User: How can a nanobody grip a surface that mixes charged side chains, exposed backbone and small nonpolar patches? The target is phosphopantetheine adenylyltransferase from Bacillota.

Target sequence: MPTAIFCGAFDPVTNGHMDLIERASKLFDQLYVFVAPNSEKHQVFTAERRLAWLEQACIPYKNVSCRIQKGLTVDAAKSVHAKYLIRGMRNSQDFEYELNMAAMNRSIDDSIETICLFTKPEHMFCSSSNVRELLRYHLDISAFVPDCVRMDLKGGYHENIE

Starting nanobody: EVQLVESGGGLVQPGGSLRLSCAASGFTFRFYRMSWVRQAPGKGLEWIGRITTNGRTDYNPSLKSLVTISRDNSKNTLYLQMNSLRAEDTATYYCARVNVYAIGPPTPASDYDYWGQGTTVTVSS

This is the structural model for those sequences.
């Protein structure tokens, strides 16, 4: 009955993201994961690749669907009739950021409710930025990403950049 | 260049079965959702179904009992299995690549960025 969205760049998707997706999938009838579109300056991996990784990683979660985000986060929520926006929270800086974003989203559409899930301790360093840095130095990323990402990138950062 | 080449069409008797293939090249097949679309003589395009990168399918409700879409990402190949064929299933069958920004099924023709040339299926006694 309730539908939620989870938005992000997923550049790449990490085990921290997948933990949040799994936990959110148990709270809602439907979960839509929205992937940020291609950007000329900010994403290392194409939207096609990032979307495909999420689809592969979400095989166990039958109530999870993945899409590319067009427009604002509230527009994504409306496109799937969702009233809930899921966010992860690691620290106090995330708290202040997410509080401001929730207020802004509510001012645009007052029917949207933001639900924050605390990141588990074991995923505190599990960020896309850290994974990309490890890749640049040809270091092992296995602990931080789903198998589909690890297998797709086993040839290293430079061989997999498009 | 992106190429999609359908094969496996031909003449089949009513009640028969047929498996169509679509060979993909010129792009990373495993990153793209794919669809089958058909066009009966003198008719418009009819969406058959769509398959995600991980193999989940959605079908046109009127065709759901007759068709199965599958893919083999290691062979860059999309498949359409058709069973219990009828004369009304006579059509040209097209393989199409779904634009990554497409929202969902049913997928309008404007949401496909590349098309195959089609393979003709004739169901006739």
């Amino acid at each position: 009955m309730p539908t939620a969205i989870f938005c992000g760049a997923f550049d790449p998707v990490t085990n921290g993201h997948m933990d949040l997706i799994e936990r959110a999938s148990k709270l809602f009838d439907q979960l839509y994961v929205f992937v940020a579109p291609n950007s000329e300056k900010h994403q290392v991996f194409t939207a096609e690749r990032r979307l495909a990784w999420l689809e592969q990683a979400c095989i166990p979660y039958k109530n999870v669907s993945c899409r590319i985000q067009k427009g604002l986060t509230v527009d994504a929520a409306k496109s799937v009739h969702a009233k809930y926006l899921i966010r992860g929270m690691r620290n106090s800086q995330d708290f202040e950021y997410e509080l401001n974003m929730a207020a802004m989203n509510r001012s645009i559409d007052d029917s949207i409710e933001t639900i924050c899930l605390f990141t588990k301790p074991e995923h505190m360093f599990c960020s896309s930025s850290n994974v990309r840095e490890l890749l640049r130095y040809h270091l092992d990323i296995s602990a931080f990403v789903p198998d589909c990402v690890r297998m797709d990138l086993k040839g290293g950062y430079h061989e997999n950049i498009e | 260049e992106v190429q999609l080449v359908e094969s496996g069409g031909g003449l089949v008797q009513p009640g028969g079965s047929l498996r169509l293939s679509c060979a993909a090249s010129g792009f990373t097949f495993r990153f793209y959702r794919m669809s089958w679309v058909r066009q009966a003589p003198g008719k418009g395009l009819e969406w058959i179904g769509r398959i995600t990168t991980n193999g989940r399918t959605d079908y046109n409700p009127s065709l759901k009992s007759l068709v199965t879409i599958s893919r083999d990402n290691s062979k860059n190949t999309l498949y359409l299995q058709m069973n219990s064929l009828r004369a009304e299933d006579t059509a040209t069958y097209y393989c199409a690549r779904v634009n990554v920004y497409a929202i969902g099924p049913p997928t309008p023709a404007s949401d496909y960025d590349y098309w195959g040339q089609g393979t003709t299926v004739t169901v006739s006694s």

Model: It has to replace the water it displaces from polar groups with partners of its own, while fitting closely against the nonpolar parts. All structures and binding effects discussed here come from computation rather than measurement. Each candidate is compared with the reference, the best design so far, and residues are numbered sequentially along each chain, without an antibody scheme.

User: What does R56K do in the binder's CDR2?

Model: It scores below the reference. Arg56 hydrogen-bonds to the backbone of target Cys58, Ile59, Tyr61 and Val64, where a helix runs through a loop into a strand. The lysine candidate has no reliable predicted placement. Lysine keeps the charge, but its single amino group probably cannot span that backbone as arginine's broad guanidinium does.

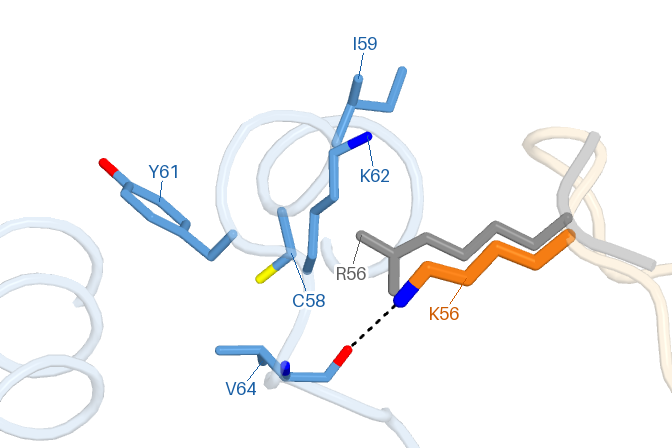
R56K is shown with the old side chain gray, the new one orange, and target Cys58, Ile59, Tyr61, Lys62 and Val64 blue. These views use one predicted model apiece and draw its polar contacts as dashes; the text follows the consensus of the predictions, so the two can differ.

User: And T53S, in the same loop?

Model: The modelled interaction gets much weaker. Thr53 rests against target Ala52 and hydrogen-bonds to Glu55, while its backbone bonds to Glu55 and Gln56. With serine, the binding geometry is uncertain. Since the hydroxyl remains, the missing methyl may matter for packing or for orienting that hydroxyl.

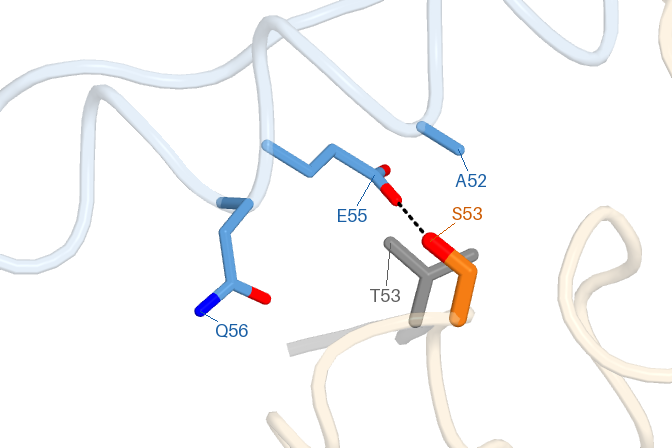
T53S is shown beside target Ala52, Glu55 and Gln56.

User: How does R56F fare?

Model: It scores far below the reference. No dependable complex emerges, but a phenyl ring cannot donate the hydrogen bonds that arginine offers the target backbone, which is a likely cause.

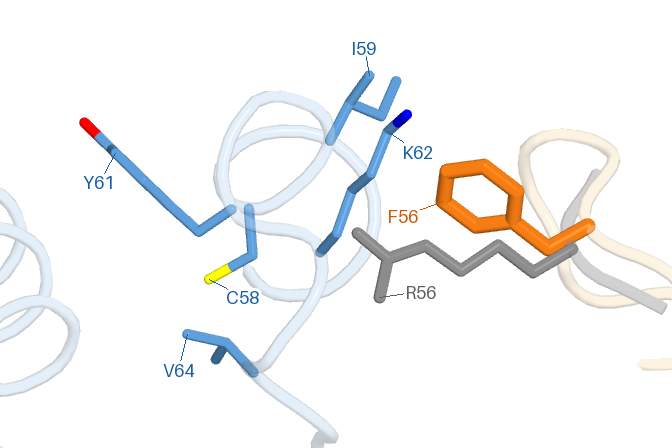
R56F appears with target Cys58, Ile59, Tyr61, Lys62 and Val64.

User: What about R56Q?

Model: This candidate underperforms badly in silico. Its contacts cannot be assigned with confidence. Glutamine can donate hydrogen bonds, but it is neutral and shorter than arginine. The milder loss with lysine suggests that reach and positive charge both count at this stretch of backbone.

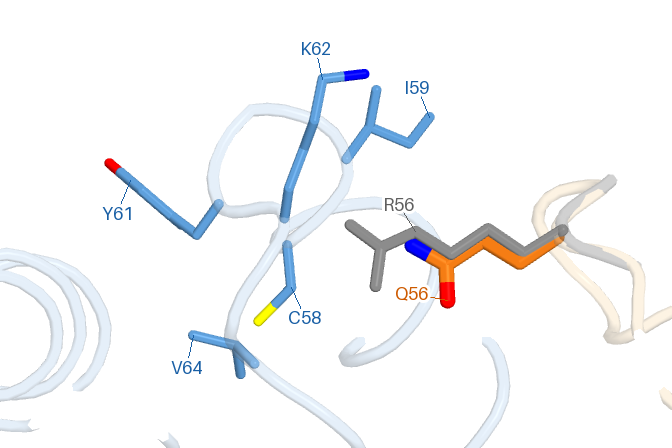
R56Q is laid onto the reference pose near target Cys58, Ile59, Tyr61 and Val64.

User: What happens with R33E, in CDR1?

Model: It is predicted to be severely damaging. Arg33 forms a salt bridge with target Glu55 and a hydrogen bond to the backbone of Cys66. Glutamate would put a negative charge beside Glu55, so repulsion is plausible, though the candidate's structure is too uncertain to show it.

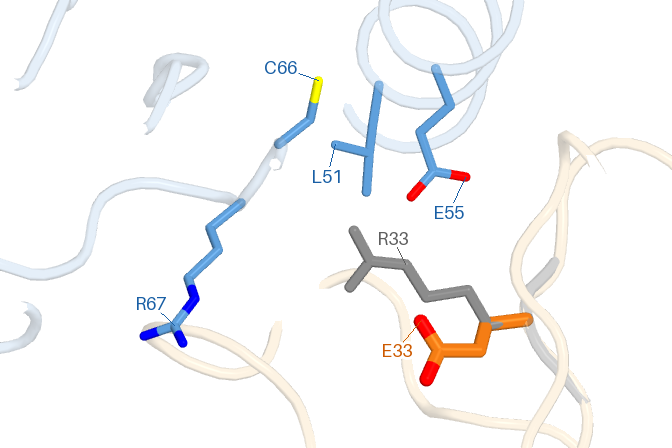
R33E is overlaid on the reference pose with target Leu51, Glu55, Cys66 and Arg67.

User: How does T53M compare?

Model: It scores far below the reference. Methionine removes the hydroxyl that bonds to target Glu55 and brings a longer chain to the spot beside Ala52. Either could be responsible, and the prediction settles on no trustworthy arrangement.

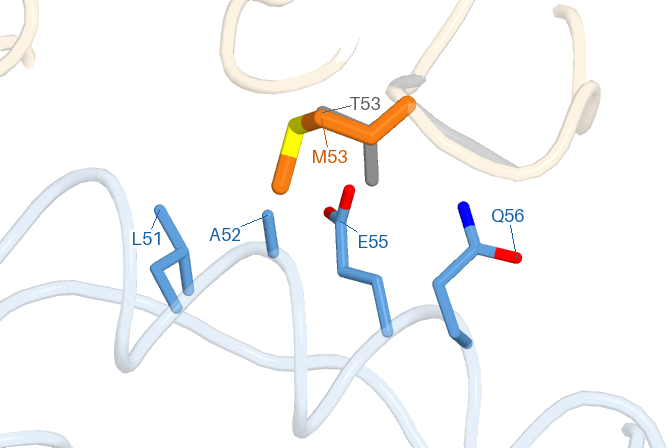
T53M is laid onto the reference pose beside target Leu51, Ala52, Glu55 and Gln56.

User: And T53F?

Model: The modelled interaction again gets much weaker, with no clear docking position. The binder's backbone lies within hydrogen-bonding distance of the target helix here, so there is probably little room for a ring, which also lacks threonine's hydroxyl.

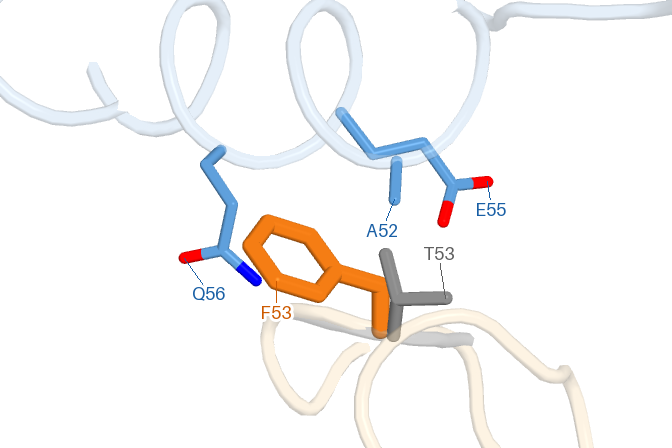
T53F is superimposed on the reference pose with target Ala52, Glu55 and Gln56.

User: What does T52N do next door?

Model: It outperforms the reference in silico and is carried forward. Both threonine and asparagine lie against target Glu55. The amide may suit the polar surroundings of that glutamate better, but no new hydrogen bond appears, so the contacts leave the gain unexplained.

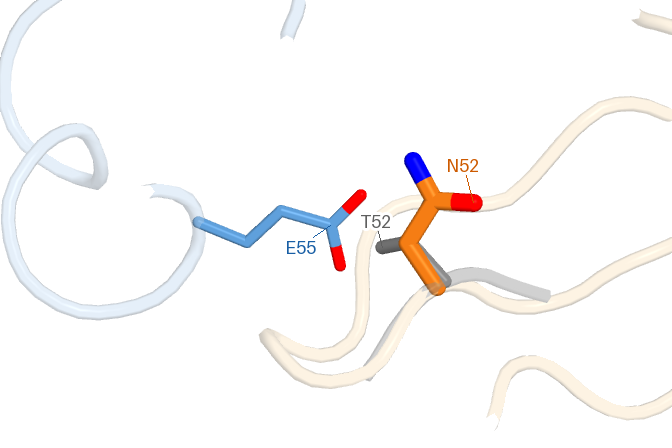
T52N is shown next to target Glu55.

User: With Asn52 in place, how does R33Y do?

Model: It scores far below the new reference. Tyrosine cannot reproduce arginine's salt bridge to target Glu55, and its rigid ring may not bring a donor to the Cys66 backbone. This is inference, as the candidate cannot be positioned reliably.

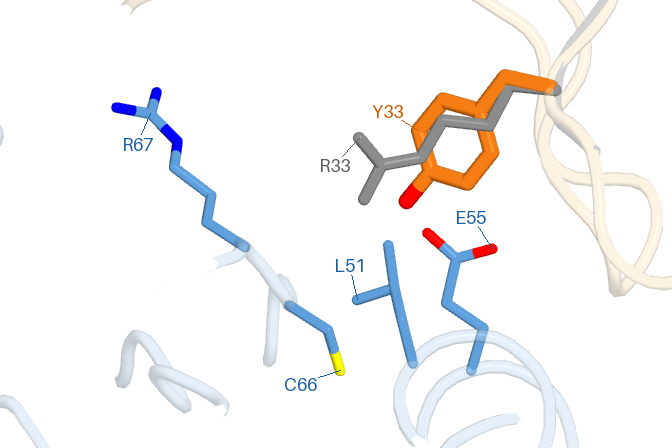
R33Y is laid onto the reference pose near target Leu51, Glu55, Cys66 and Arg67.

User: And R33L?

Model: Leucine is also predicted to be highly damaging. It has no polar group for either of arginine's partners, and its complex is poorly defined. Acidic, aromatic and aliphatic replacements all lose heavily, which suggests a preference for arginine's length, charge or both.

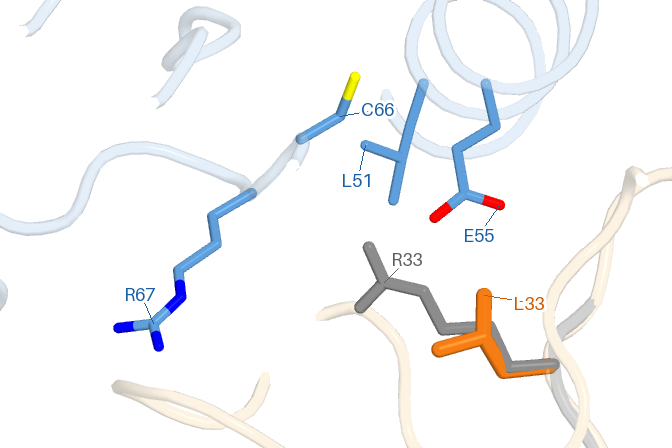
R33L is overlaid on the reference pose beside target Leu51, Glu55, Cys66 and Arg67.

User: What about Y101F, in CDR3?

Model: It underperforms by a wide margin in silico. In the reference, Tyr101 nestles against target Pro37, Ile68 and Lys70, and its backbone hydrogen-bonds to Lys70. Phenylalanine lacks only the hydroxyl, yet yields no convincing bound structure. That hydroxyl bonds to the target's Asn38 backbone in the starting design, but not steadily in this reference, so a polar role is only a tentative explanation.

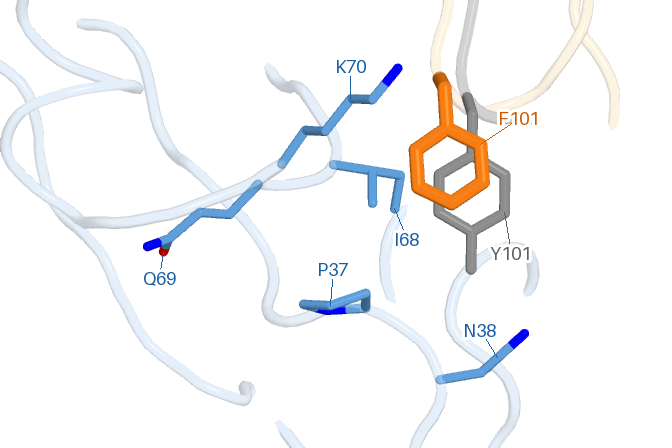
Y101F appears with target Pro37, Asn38, Ile68, Gln69 and Lys70.

User: How does N54A, in CDR2, turn out?

Model: The modelled interaction gets much stronger, and this candidate becomes the reference. Asn54 hydrogen-bonds to the backbone of target Glu55 and touches Glu55, Gln56 and Ile59. Alanine keeps that packing without the bond.

Elsewhere, binder Arg33 loses its links to Glu55 and Cys66, and Tyr101 loses its backbone bond to Lys70. Binder Arg33 and Arg50 end up near the like-charged target Arg67, while Ile103 gains contact with target Ser79. Most of these shifts look unfavorable, so they do not readily explain the result. Perhaps a methyl fits the helix more snugly and costs less to strip of water than an amide.

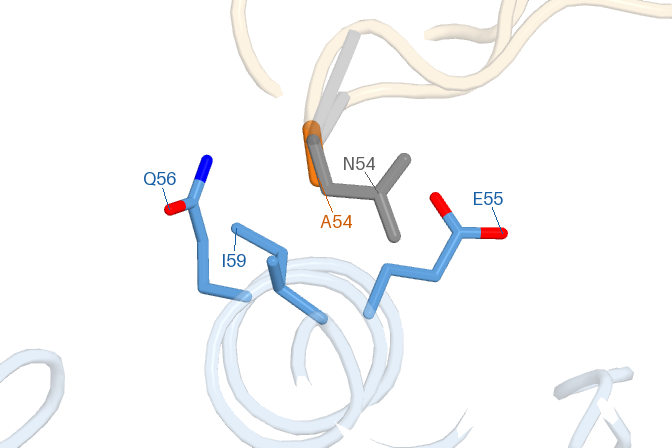
N54A is shown against target Glu55, Gln56 and Ile59.

User: What does F31Y do in CDR1?

Model: It is predicted to be tolerated, scoring about level with the reference, and is not kept. Phe31 lies across target Glu48, Arg49 and Ala52. Tyrosine gives up the Ala52 contact and adds hydrogen bonds to Arg49 and Asp152. The like-charge approaches to target Arg67 disappear, as does the contact between binder Ile103 and Ser79. These gains and losses may simply cancel.

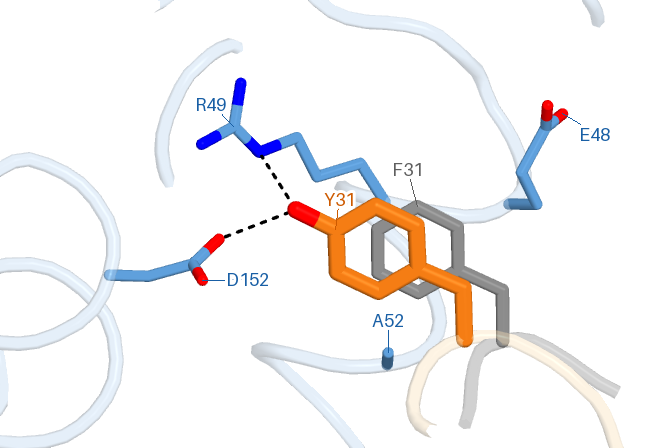
F31Y appears among target Glu48, Arg49, Ala52 and Asp152.

User: And P108R, in CDR3?

Model: It scores above the reference and is carried forward. Neither proline nor arginine makes a lasting contact with the target here, though binder Arg56 regains a hydrogen bond to the Ile59 backbone that had lapsed since the starting design. Altered loop flexibility or overall charge could be at work, but no direct contact accounts for the effect.

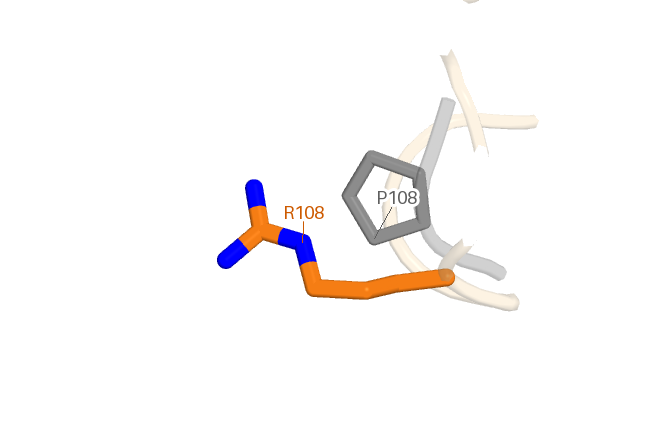
P108R is shown with no target residue close enough to draw.

User: What happens with Y101R?

Model: The modelled interaction gets far weaker. Tyr101 now sits against target Ile68 and Lys70, whereas arginine finds no steady partner. Binder Ile103 leaves target Phe34 and picks up Lys70, binder Phe31 reaches Asp152, and the like-charge approaches to Arg67 vanish, evidently without compensating. Taken with Y101F, this suggests that the site prefers the whole phenol, ring and hydroxyl together.

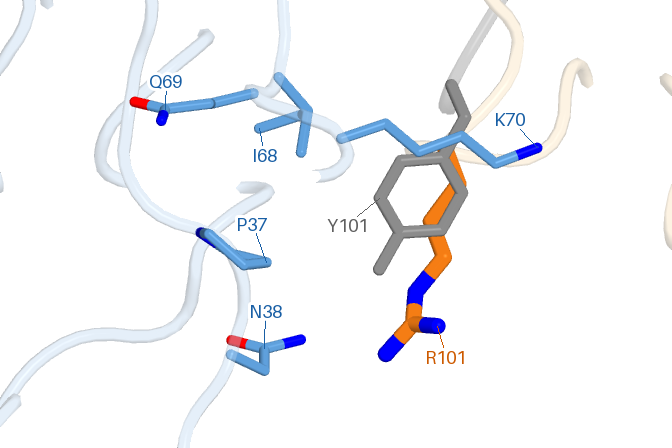
Y101R is shown near target Pro37, Asn38, Ile68, Gln69 and Lys70.

User: How does I103V compare, in the same loop?

Model: It scores about the same as the reference, so isoleucine stays. Ile103 touches target Phe34, Arg67 and Ser79, and its backbone hydrogen-bonds to Arg67. Valine retains that bond and the Ser79 contact but sheds the other packing, while binder Tyr101 gains contact with Gln69. A smaller branched side chain seems sufficient, possibly because the backbone bond survives.

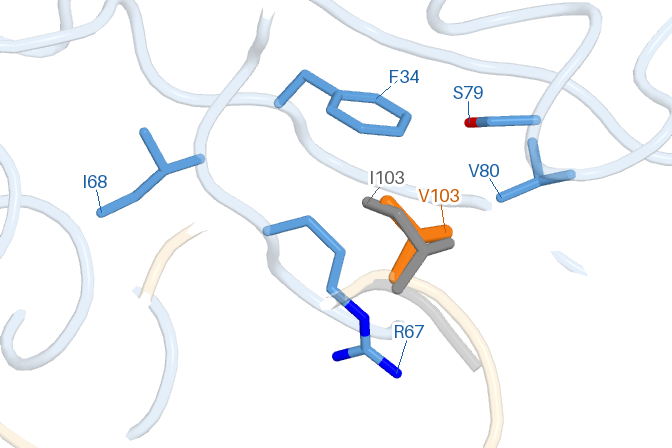
I103V appears with target Phe34, Arg67, Ile68, Ser79 and Val80.

User: Which design comes out best overall?

Model: The one carrying T52N, N54A and P108R, which scores far above the start and has a confidently predicted interface.

Its sequence: EVQLVESGGGLVQPGGSLRLSCAASGFTFRFYRMSWVRQAPGKGLEWIGRINTAGRTDYNPSLKSLVTISRDNSKNTLYLQMNSLRAEDTATYYCARVNVYAIGPPTRASDYDYWGQGTTVTVSS

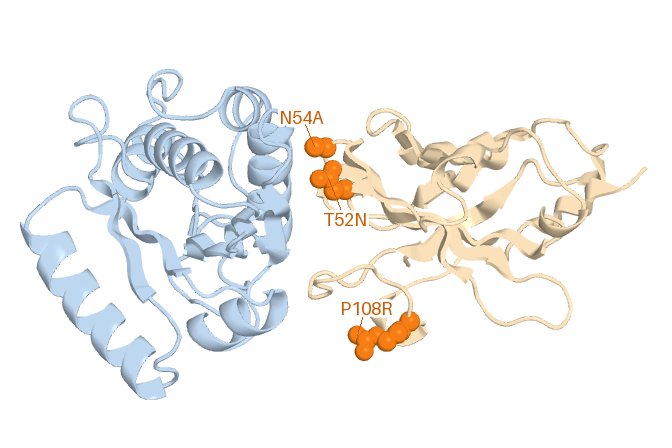
The whole final complex is shown with the target pale blue, the binder pale orange and the side chains that differ from the start as orange spheres.

User: So what does this target want from a binder?

Model: The predictions favor a CDR2 fitted closely to the target helix around Glu55. That means asparagine at binder position 52, threonine with both its methyl and hydroxyl at 53, a small alanine at 54, and arginine at 56 to hydrogen-bond to the backbone at and beyond the helix end.

In CDR1, either phenylalanine or tyrosine at 31 covers target Glu48 and Arg49. Arginine is preferred at 33, although its replacements all precede N54A and its salt bridge is absent from the final model. In CDR3, the predictions favor tyrosine at 101 against target Ile68 and Lys70, a branched nonpolar residue at 103 with its backbone bonded to Arg67, and arginine over proline at 108, apparently through an indirect effect.

They argue against shrinking or enlarging Thr53, replacing Arg56 even with lysine, putting acidic or hydrophobic residues at 33, and trading Tyr101 for phenylalanine or arginine. At this site a conservative mutation can be costly in the model, and an extra hydrogen bond need not strengthen predicted binding.